Reshaping a minibinder against a phage protein

The target is a phage protein from Enterobacterales.

Target sequence: MKNNNLNICDVISAATYSRQLNALLQNIFINGAEGCEKDNELLGLAYDIAGKVCIFMDKLEKENNK

Starting minibinder: VARRRRRRRRRRAAIAEVIEELLAPDLPPDLKELVKVLRKVLEMILEQMEKNGGEGGPKILAQLYKIAEKWVEAMEKVIKKL

Co-folded model of the target and the binder:
């Protein structure tokens, strides 16, 4: 699935921020933070969705880096 | 997959159904839908953290705001061209 308008630099950037977001959400979920107790279910949900985004973006990055 | 029929909140039920569908391992989710839902969930988290804020909250809250903002900007560029 290649898209001639899709910039690999934009894909890499989005994948990078997705991984950063996922990592921060994981940290907050596991350790808690001020205003958000550990094991918060809403945080867990965000972390799960961010993980799915990361998987999608990793696949897209590899497909566009050929 | 427990179901509680008495939890029939109109607004929350609709959001919960979308979230459950996105998390289901047998359904391939659309990237645009994943991003849309995650944005809303992040907004809810940021509101809760801000409302409950303590001394450490401003630092992590600021980090989450910043990363979420950059993430949205970057994802929109990709989604626009898909």
């Amino acid at each position: 699935m290649k898209n001639n308008n899709l910039n690999i630099c934009d894909v890499i950037s989005a994948a990078t921020y997705s991984r950063q977001l996922n990592a921060l959400l994981q940290n907050i979920f596991i350790n808690g933070a001020e205003g958000c107790e550990k094991d918060n279910e809403l945080l867990g949900l965000a972390y799960d969705i961010a993980g799915k985004v990361c998987i999608f973006m990793d696949k897209l990055e590899k497909e566009n880096n050929k | 997959v427990a179901r509680r029929r008495r939890r029939r909140r109109r607004r929350r039920a609709a959001i919960a159904e979308v979230i459950e569908e996105l998390l289901a391992p047998d359904l391939p989710p659309d990237l645009k839908e994943l991003v849309k839902v995650l944005r809303k969930v992040l907004e809810m988290i940021l509101e809760q953290m801000e409302k409950n804020g303590g001394e450490g909250g401003p630092k992590i809250l600021a980090q989450l705001y910043k990363i979420a903002e950059k993430w949205v900007e970057a994802m929109e560029k990709v989604i626009k061209k898909l």

Every structure and binding effect described here is a computational prediction, with no laboratory measurement behind it.

1. Does the K81Q variant hold onto the target as well as the starting design? Prediction: yes, about as well. Near the end of binder helix 4, Lys81 lies against the target's Asn5 and Leu6 and forms a salt bridge with its Asp10. Glutamine keeps the Leu6 contact and hydrogen-bonds to target Asp10 and the backbone of Asn7. Neutral hydrogen bonds seem able to stand in for the charge pair. The starting design remains the incumbent.

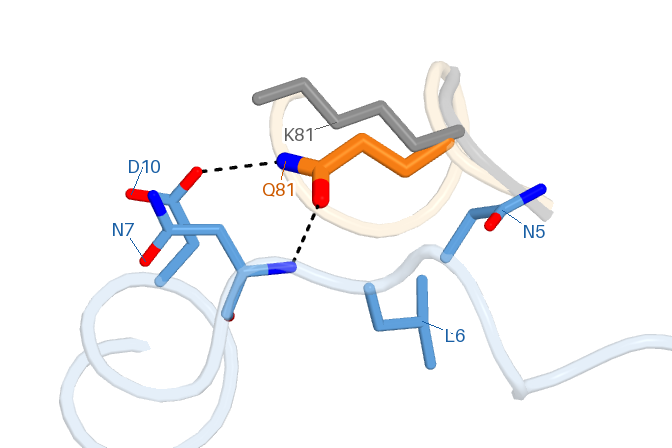
K81Q near target Asn5, Leu6, Asn7 and Asp10, with the old side chain in gray, the new one in orange and target residues in blue. Here and below, any dashes link polar atoms that lie close in one sampled model; the text goes by what most predictions agree on, which may be fewer bonds.

2. Which way does I45F+M49S+L64V shift affinity? Prediction: downward. In binder helix 3, Ile45 rests against the target's Leu42 and Leu43, whereas phenylalanine leaves Leu42 and reaches Cys36 and Asn40. Serine only grazes the target Cys36 that Met49 covered. In helix 4, valine still meets target Leu24, as Leu64 did. A poorer nonpolar fit is plausible, but no single substitution can be blamed, and all are dropped.

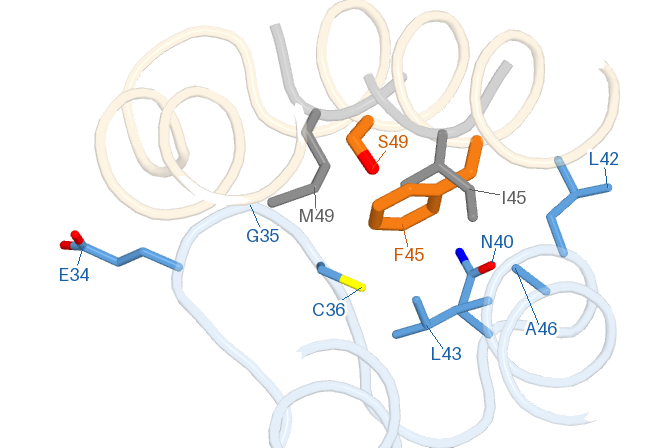
I45F and M49S, with target residues including Cys36, Asn40, Leu42 and Leu43.

3. Does I60E hurt binding? Prediction: no, binding is essentially unchanged. Ile60 in binder helix 4 contacts the target's Ile28 and Ala33, and glutamate reaches the same residues. Its carbon stem may supply enough nonpolar surface while the charged tip stays in water. The incumbent stands.

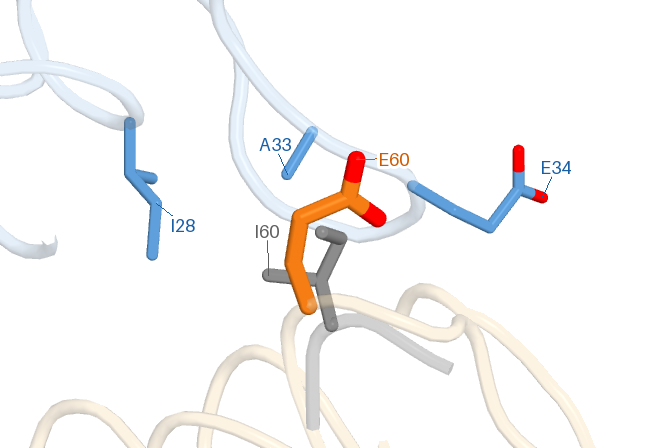
I60E beside target Ile28, Ala33 and Glu34.

4. Is A16I something I'd regret ordering? Prediction: not really; binding stays about level. Position 16 in binder helix 2 has no lasting contact with the target as either alanine or isoleucine, so the added bulk apparently has nothing to grip. Alanine stays.

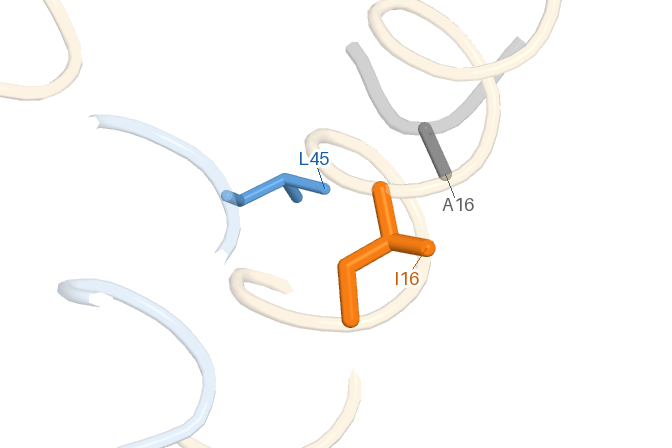
A16I, with target Leu45.

5. Does L22W+G56H+W71L keep the incumbent's hold on the target? Prediction: no, it holds on far less well. Trp71 in binder helix 4 lies against the target's Tyr17, Ser18 and Leu21 and hydrogen-bonds to Ser18. Leucine picks up target Ala14 and Val53 but loses Leu21 and the hydrogen bond. In helix 2, tryptophan gives up Leu22's faint contact with target Lys52, while the new loop residue His56 hydrogen-bonds to target Glu34. Losing Trp71's broad ring and polar NH is the likeliest cause, though it is not tested alone. Nothing is kept.

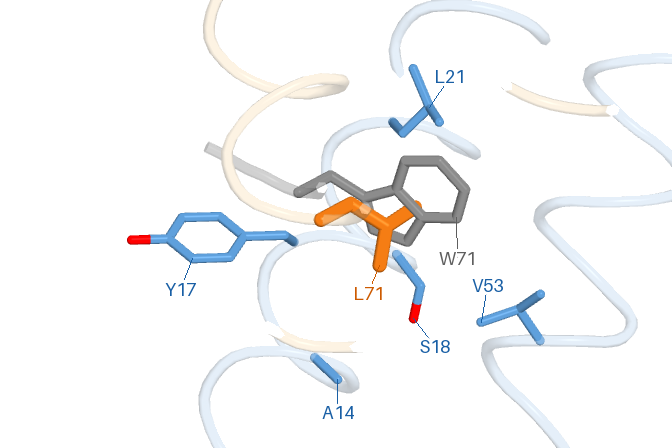
W71L among target Ala14, Tyr17, Ser18, Leu21 and Val53.

6. In which direction does V37L+L64E+K81H move affinity? Prediction: downward; affinity likely drops. Position 37 in binder helix 3 only brushes the target's Ile49, before and after. Glu64 still meets target Leu24, but brings a charge to a nonpolar partner. His81 stays against target Asn5 and Leu6 and loses the link to Asp10, which glutamine preserved in round 1. Either of the last two substitutions could be costly, and the set is discarded.

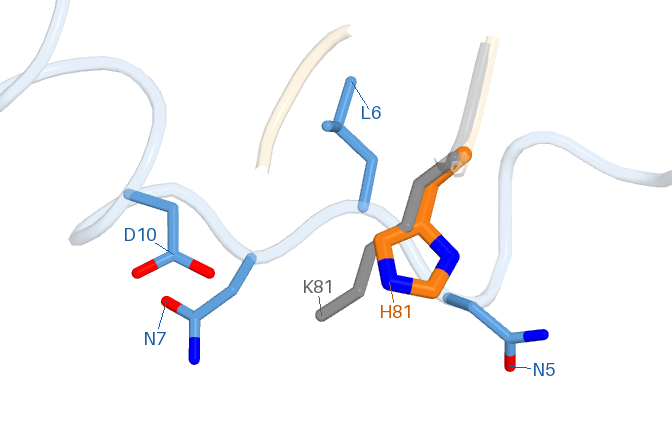
K81H near target Asn5, Leu6, Asn7 and Asp10.

7. Does L22M+L31P+K36A harm binding? Prediction: no, it makes little difference. Leu31 in binder helix 3 touches the target's Phe56 and Met57. Proline retains only Phe56, which the binder's Leu82 now reaches too, perhaps in compensation. Met22 loses a marginal contact with target Lys52, and binder position 36 is off the interface either way. The incumbent is unchanged.

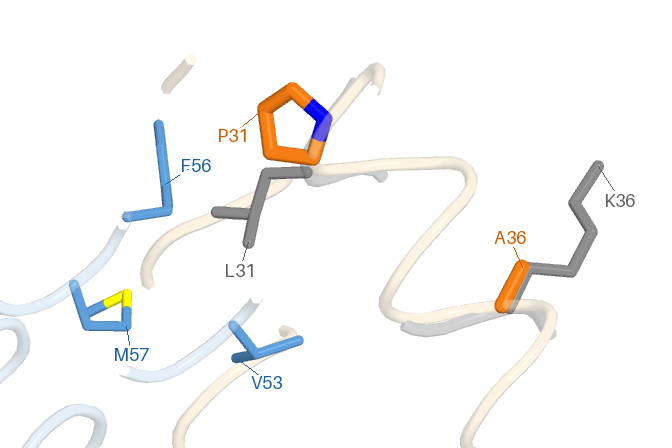
L31P and K36A, with target Val53, Phe56 and Met57.

8. Would I regret ordering L38V? Prediction: probably; binding gets worse. Leu38 in binder helix 3 fits against the target's Ala46, Ile49 and Ala50, and the shorter valine reaches only Ile49, which the binder's Leu34 also stops touching. Small alanines on a helix leave a hollow that a partner can fill, and leucine seems to have the reach that valine lacks. Here the cost belongs to a single substitution, and Leu38 stays.

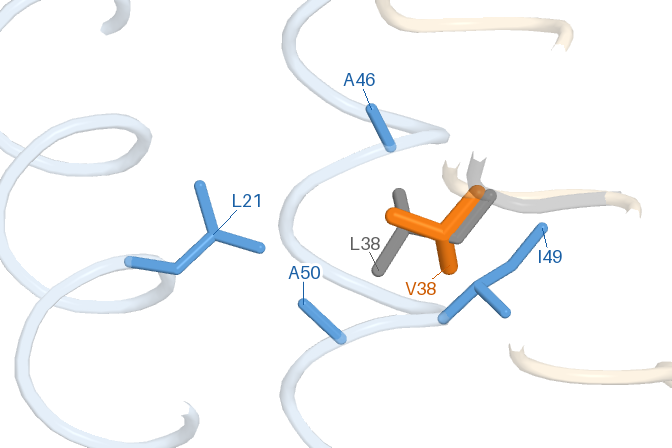
L38V facing target Leu21, Ala46, Ile49 and Ala50.

9. Does the Q63E variant hold on as well as before? Prediction: yes, just about as well. Gln63 in binder helix 4 only skims the target's Leu24, as does glutamate. A side chain on the rim can probably keep a new charge in water at little cost. The substitution is not carried forward.

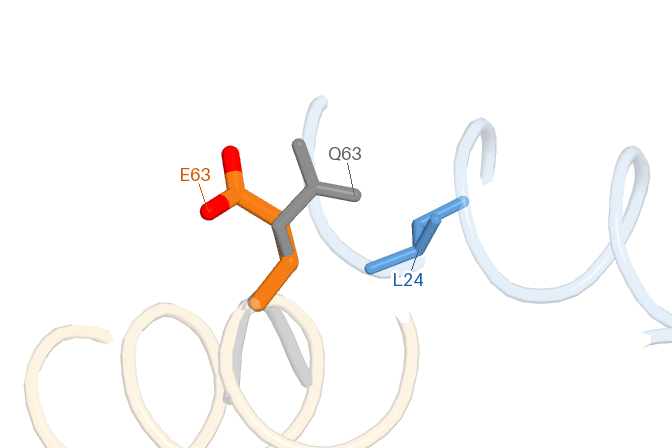
Q63E near target Leu24.

10. Where does L23D send affinity? Prediction: in neither direction. Leu23 in binder helix 2 leans on the target's Leu45 and Lys52. Aspartate makes no sustained contact, not even a salt bridge to that lysine. Meanwhile the binder's Val18 finds target Leu45 and its Leu22 finds Ile49, so neighbors may be taking up the slack. Leucine is retained.

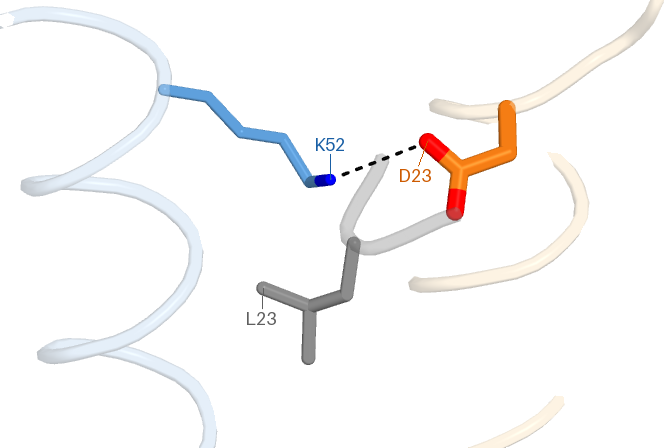
L23D near target Lys52, with the old binder laid onto the new pose.

11. Does P58G hurt binding? Prediction: no, it helps. Position 58 sits in the binder loop leading into helix 4, and neither residue there has a persistent contact with the target, so contacts do not explain the gain. Swapping rigid proline for flexible glycine might let the loop settle more comfortably. The P58G variant becomes the incumbent.

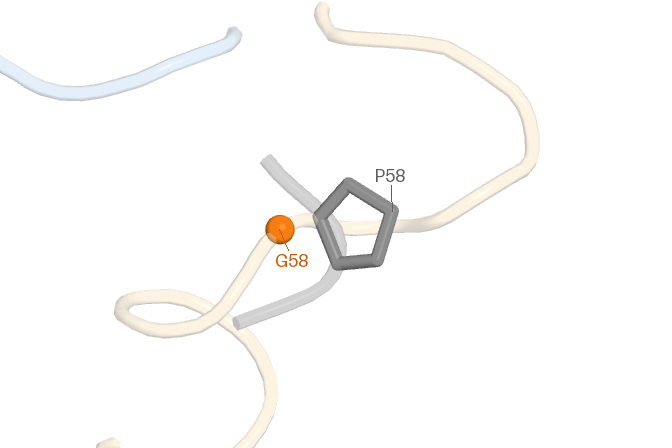
P58G, with no target residue close enough to be drawn.

12. Is V18R+K70P+M75L an order I'd regret? Prediction: very likely; binding gets much worse. Met75 in binder helix 4 spans the target's Ala14, Val53 and Met57, while leucine keeps only Ala14. Pro70 still touches target Tyr17, as Lys70 did, but proline lacks the backbone NH that a helix needs and can kink it. Binder position 18 stays off the interface. A distorted helix 4, the shorter reach at 75 or both could be responsible. None is adopted.

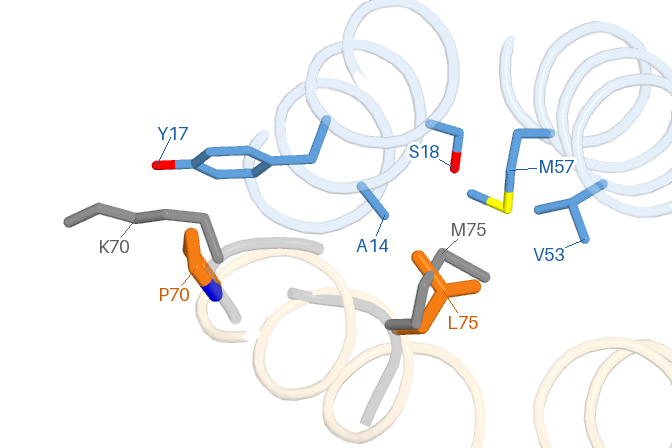
M75L and K70P, with target Ala14, Tyr17, Ser18, Val53 and Met57.

13. Does L31P on its own preserve the hold on the target? Prediction: yes, much as before. As in round 7, proline keeps target Phe56 and lets go of Met57, while the binder's Leu82 moves onto Phe56. Position 31 lies near the start of helix 3, where proline is usually easier to accommodate than in mid-helix. The incumbent keeps its leucine.

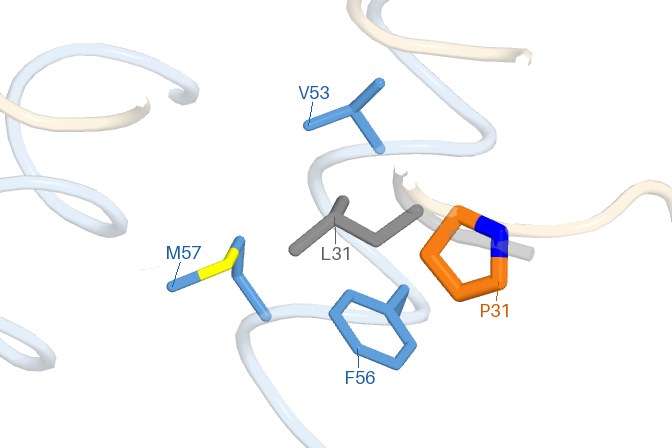
L31P beside target Val53, Phe56 and Met57.

14. Which way does Q48H+G53A+I60E push affinity? Prediction: upward; affinity likely rises. Gln48 in binder helix 3 has only glancing contacts, but histidine settles against the target's Cys36 and hydrogen-bonds to its Glu37. In the binder loop, Ala53 rests against target Glu34, which glycine merely brushed, and the backbone of binder Gly54 gains a hydrogen bond to that glutamate. Glu60 keeps target Ile28 and Ala33. Since I60E alone was neutral in round 3, the closer fit of His48 and Ala53 to the target's loop is the likelier source, though their shares cannot be separated. All three join P58G in the new incumbent.

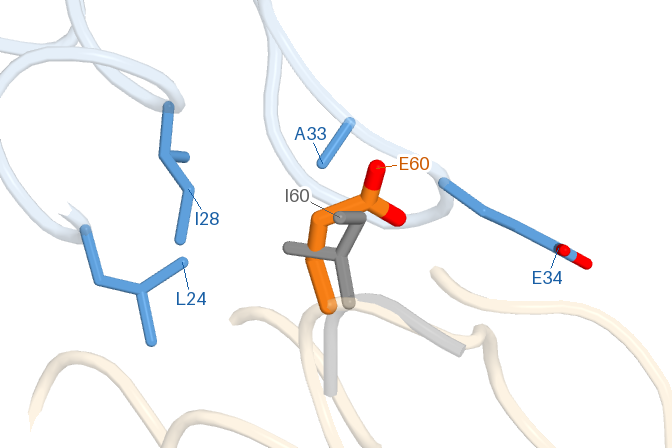
I60E with target Leu24, Ile28, Ala33 and Glu34.

15. Does M49L+N52E+K80A weaken binding? Prediction: yes, it does. In binder helix 3, Leu49 and Glu52 keep their predecessors' contacts with target Cys36 and Gly35, respectively, and position 80 in helix 4 stays clear of the target. However, the hydrogen bond from binder Gly54 to target Glu34 disappears. A new negative charge near this acidic loop may be unwelcome, or the change of shape may disturb the fit. The incumbent stays.

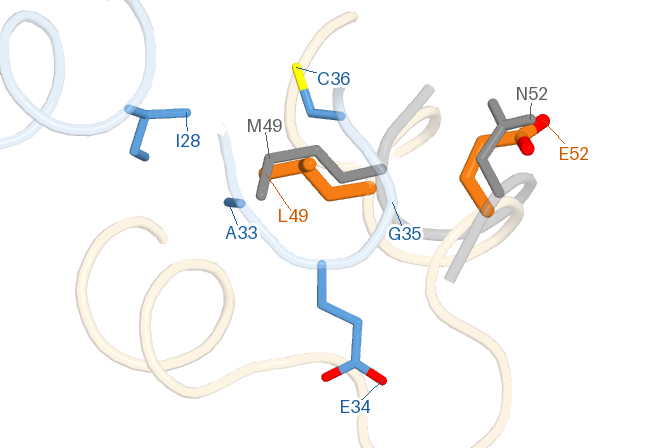
M49L and N52E, with target residues including Glu34, Gly35 and Cys36.

16. Would I be sorry to have ordered V35L+M75L+K81Q? Prediction: probably; binding declines. Leu75 again covers only part of methionine's site, this time keeping target Met57 and losing Ala14 and Val53. Position 35 in binder helix 3 has no regular target partner either way, and Gln81 repeats the hydrogen bonds of round 1. That points toward M75L, although V35L could disturb the binder's own packing: its Leu38 and Leu42 also lose touch with target Ala50 and Leu21, respectively. The set is dropped.

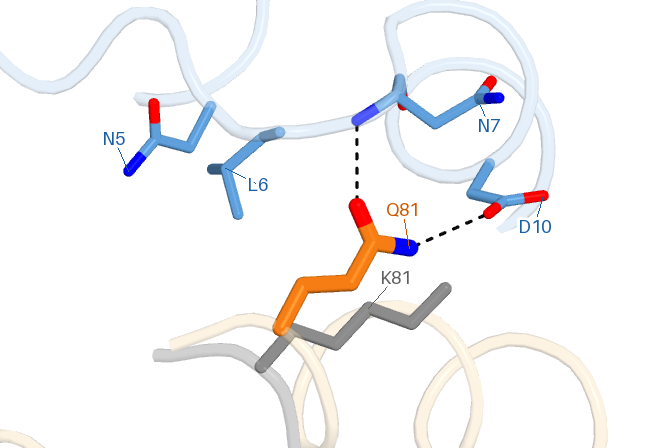
K81Q alongside target Asn5, Leu6, Asn7 and Asp10.

17. Does I19V+N52V+M75Q hold on as well as the incumbent? Prediction: no, less well. Gln75 hydrogen-bonds to target Ser18 and the Ala14 backbone, but abandons the nonpolar Val53 and Met57. In binder helix 2, Val19 keeps target Leu45 and adds Ile49. Val52 stays against target Gly35, yet the bond from binder Gly54 to target Glu34 is lost again. The new polar contacts may not repay these losses, and nothing is carried forward.

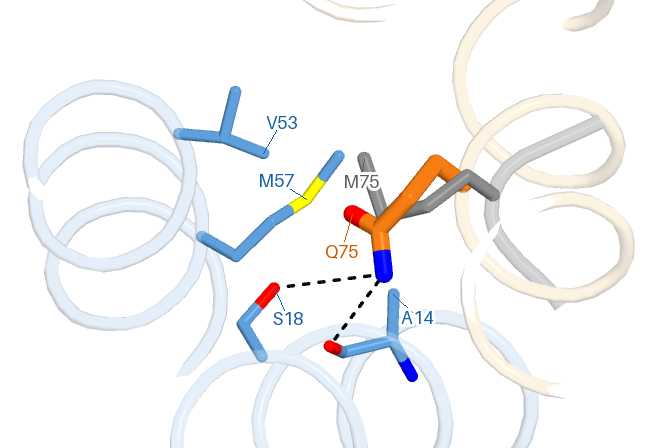
M75Q among target Ala14, Ser18, Val53 and Met57.

18. How does L23M+L31V+I67V shift affinity? Prediction: neither up nor down. Met23 loses Leu23's contact with target Lys52, and Val31 keeps target Phe56 but not Met57, echoing changes tolerated earlier. In binder helix 4, Val67 preserves Ile67's contacts with target Gln20 and Leu21 and also touches Leu24, so a slightly smaller nonpolar residue seems adequate. The incumbent stands.

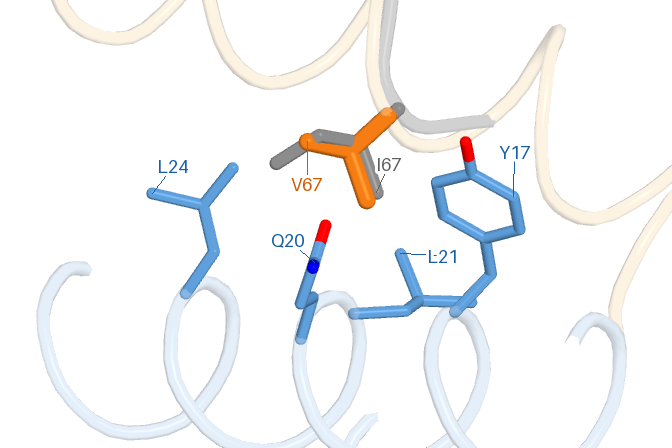
I67V facing target Tyr17, Gln20, Leu21 and Leu24.

19. Does K81Q hurt binding in the current incumbent? Prediction: no, binding is essentially unchanged. Glutamine again replaces the salt bridge to target Asp10 with a hydrogen bond, keeps Leu6 and bonds to the Asn7 backbone. The exchange looks even in both backgrounds, and Lys81 stays.

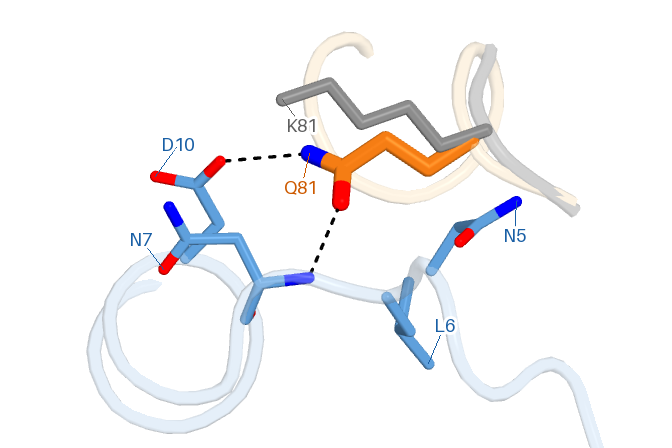
K81Q with target Asn5, Leu6, Asn7 and Asp10.

The best design overall is the round 14 incumbent, Q48H+G53A+P58G+I60E. It is predicted to bind better than the starting design, and its interface is modelled with confidence.

Final sequence: VARRRRRRRRRRAAIAEVIEELLAPDLPPDLKELVKVLRKVLEMILEHMEKNAGEGGGKELAQLYKIAEKWVEAMEKVIKKL

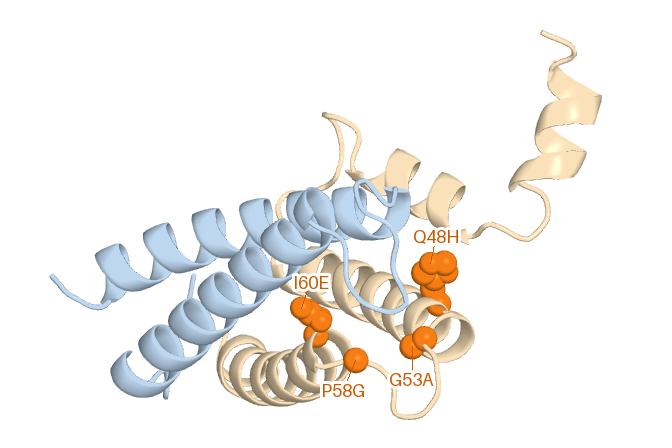
The final complex, with the target in pale blue, the binder in pale orange and side chains that differ from the start as orange spheres.

For this target, the predictions favor a largely nonpolar face on binder helices 3 and 4, with enough reach to fill the spaces along the target's helices. The clearest case is Leu38, against target Ala46, Ile49 and Ala50. They also favor a large aromatic hydrogen-bond donor at binder 71, by target Tyr17, Ser18 and Leu21, and a long, flexible methionine at 75, spanning target Ala14, Val53 and Met57. The binder's Ile45, Met49 and Leu64 look worth keeping too, though the evidence for all but Leu38 comes from combined substitutions.

At the edges, the predictions favor binder His48 and Ala53 together against the target's Glu34 to Glu37 loop, with Asn52 retained, glycine at 58, and lysine or glutamine at 81 to engage target Asp10. Binder positions 16, 23, 31, 60 and 63 tolerate the changes tried. What they suggest avoiding is shortening Leu38 and, less certainly, replacing Trp71 or Met75, putting proline in the middle of helix 4, or losing the backbone hydrogen bond from binder Gly54 to target Glu34.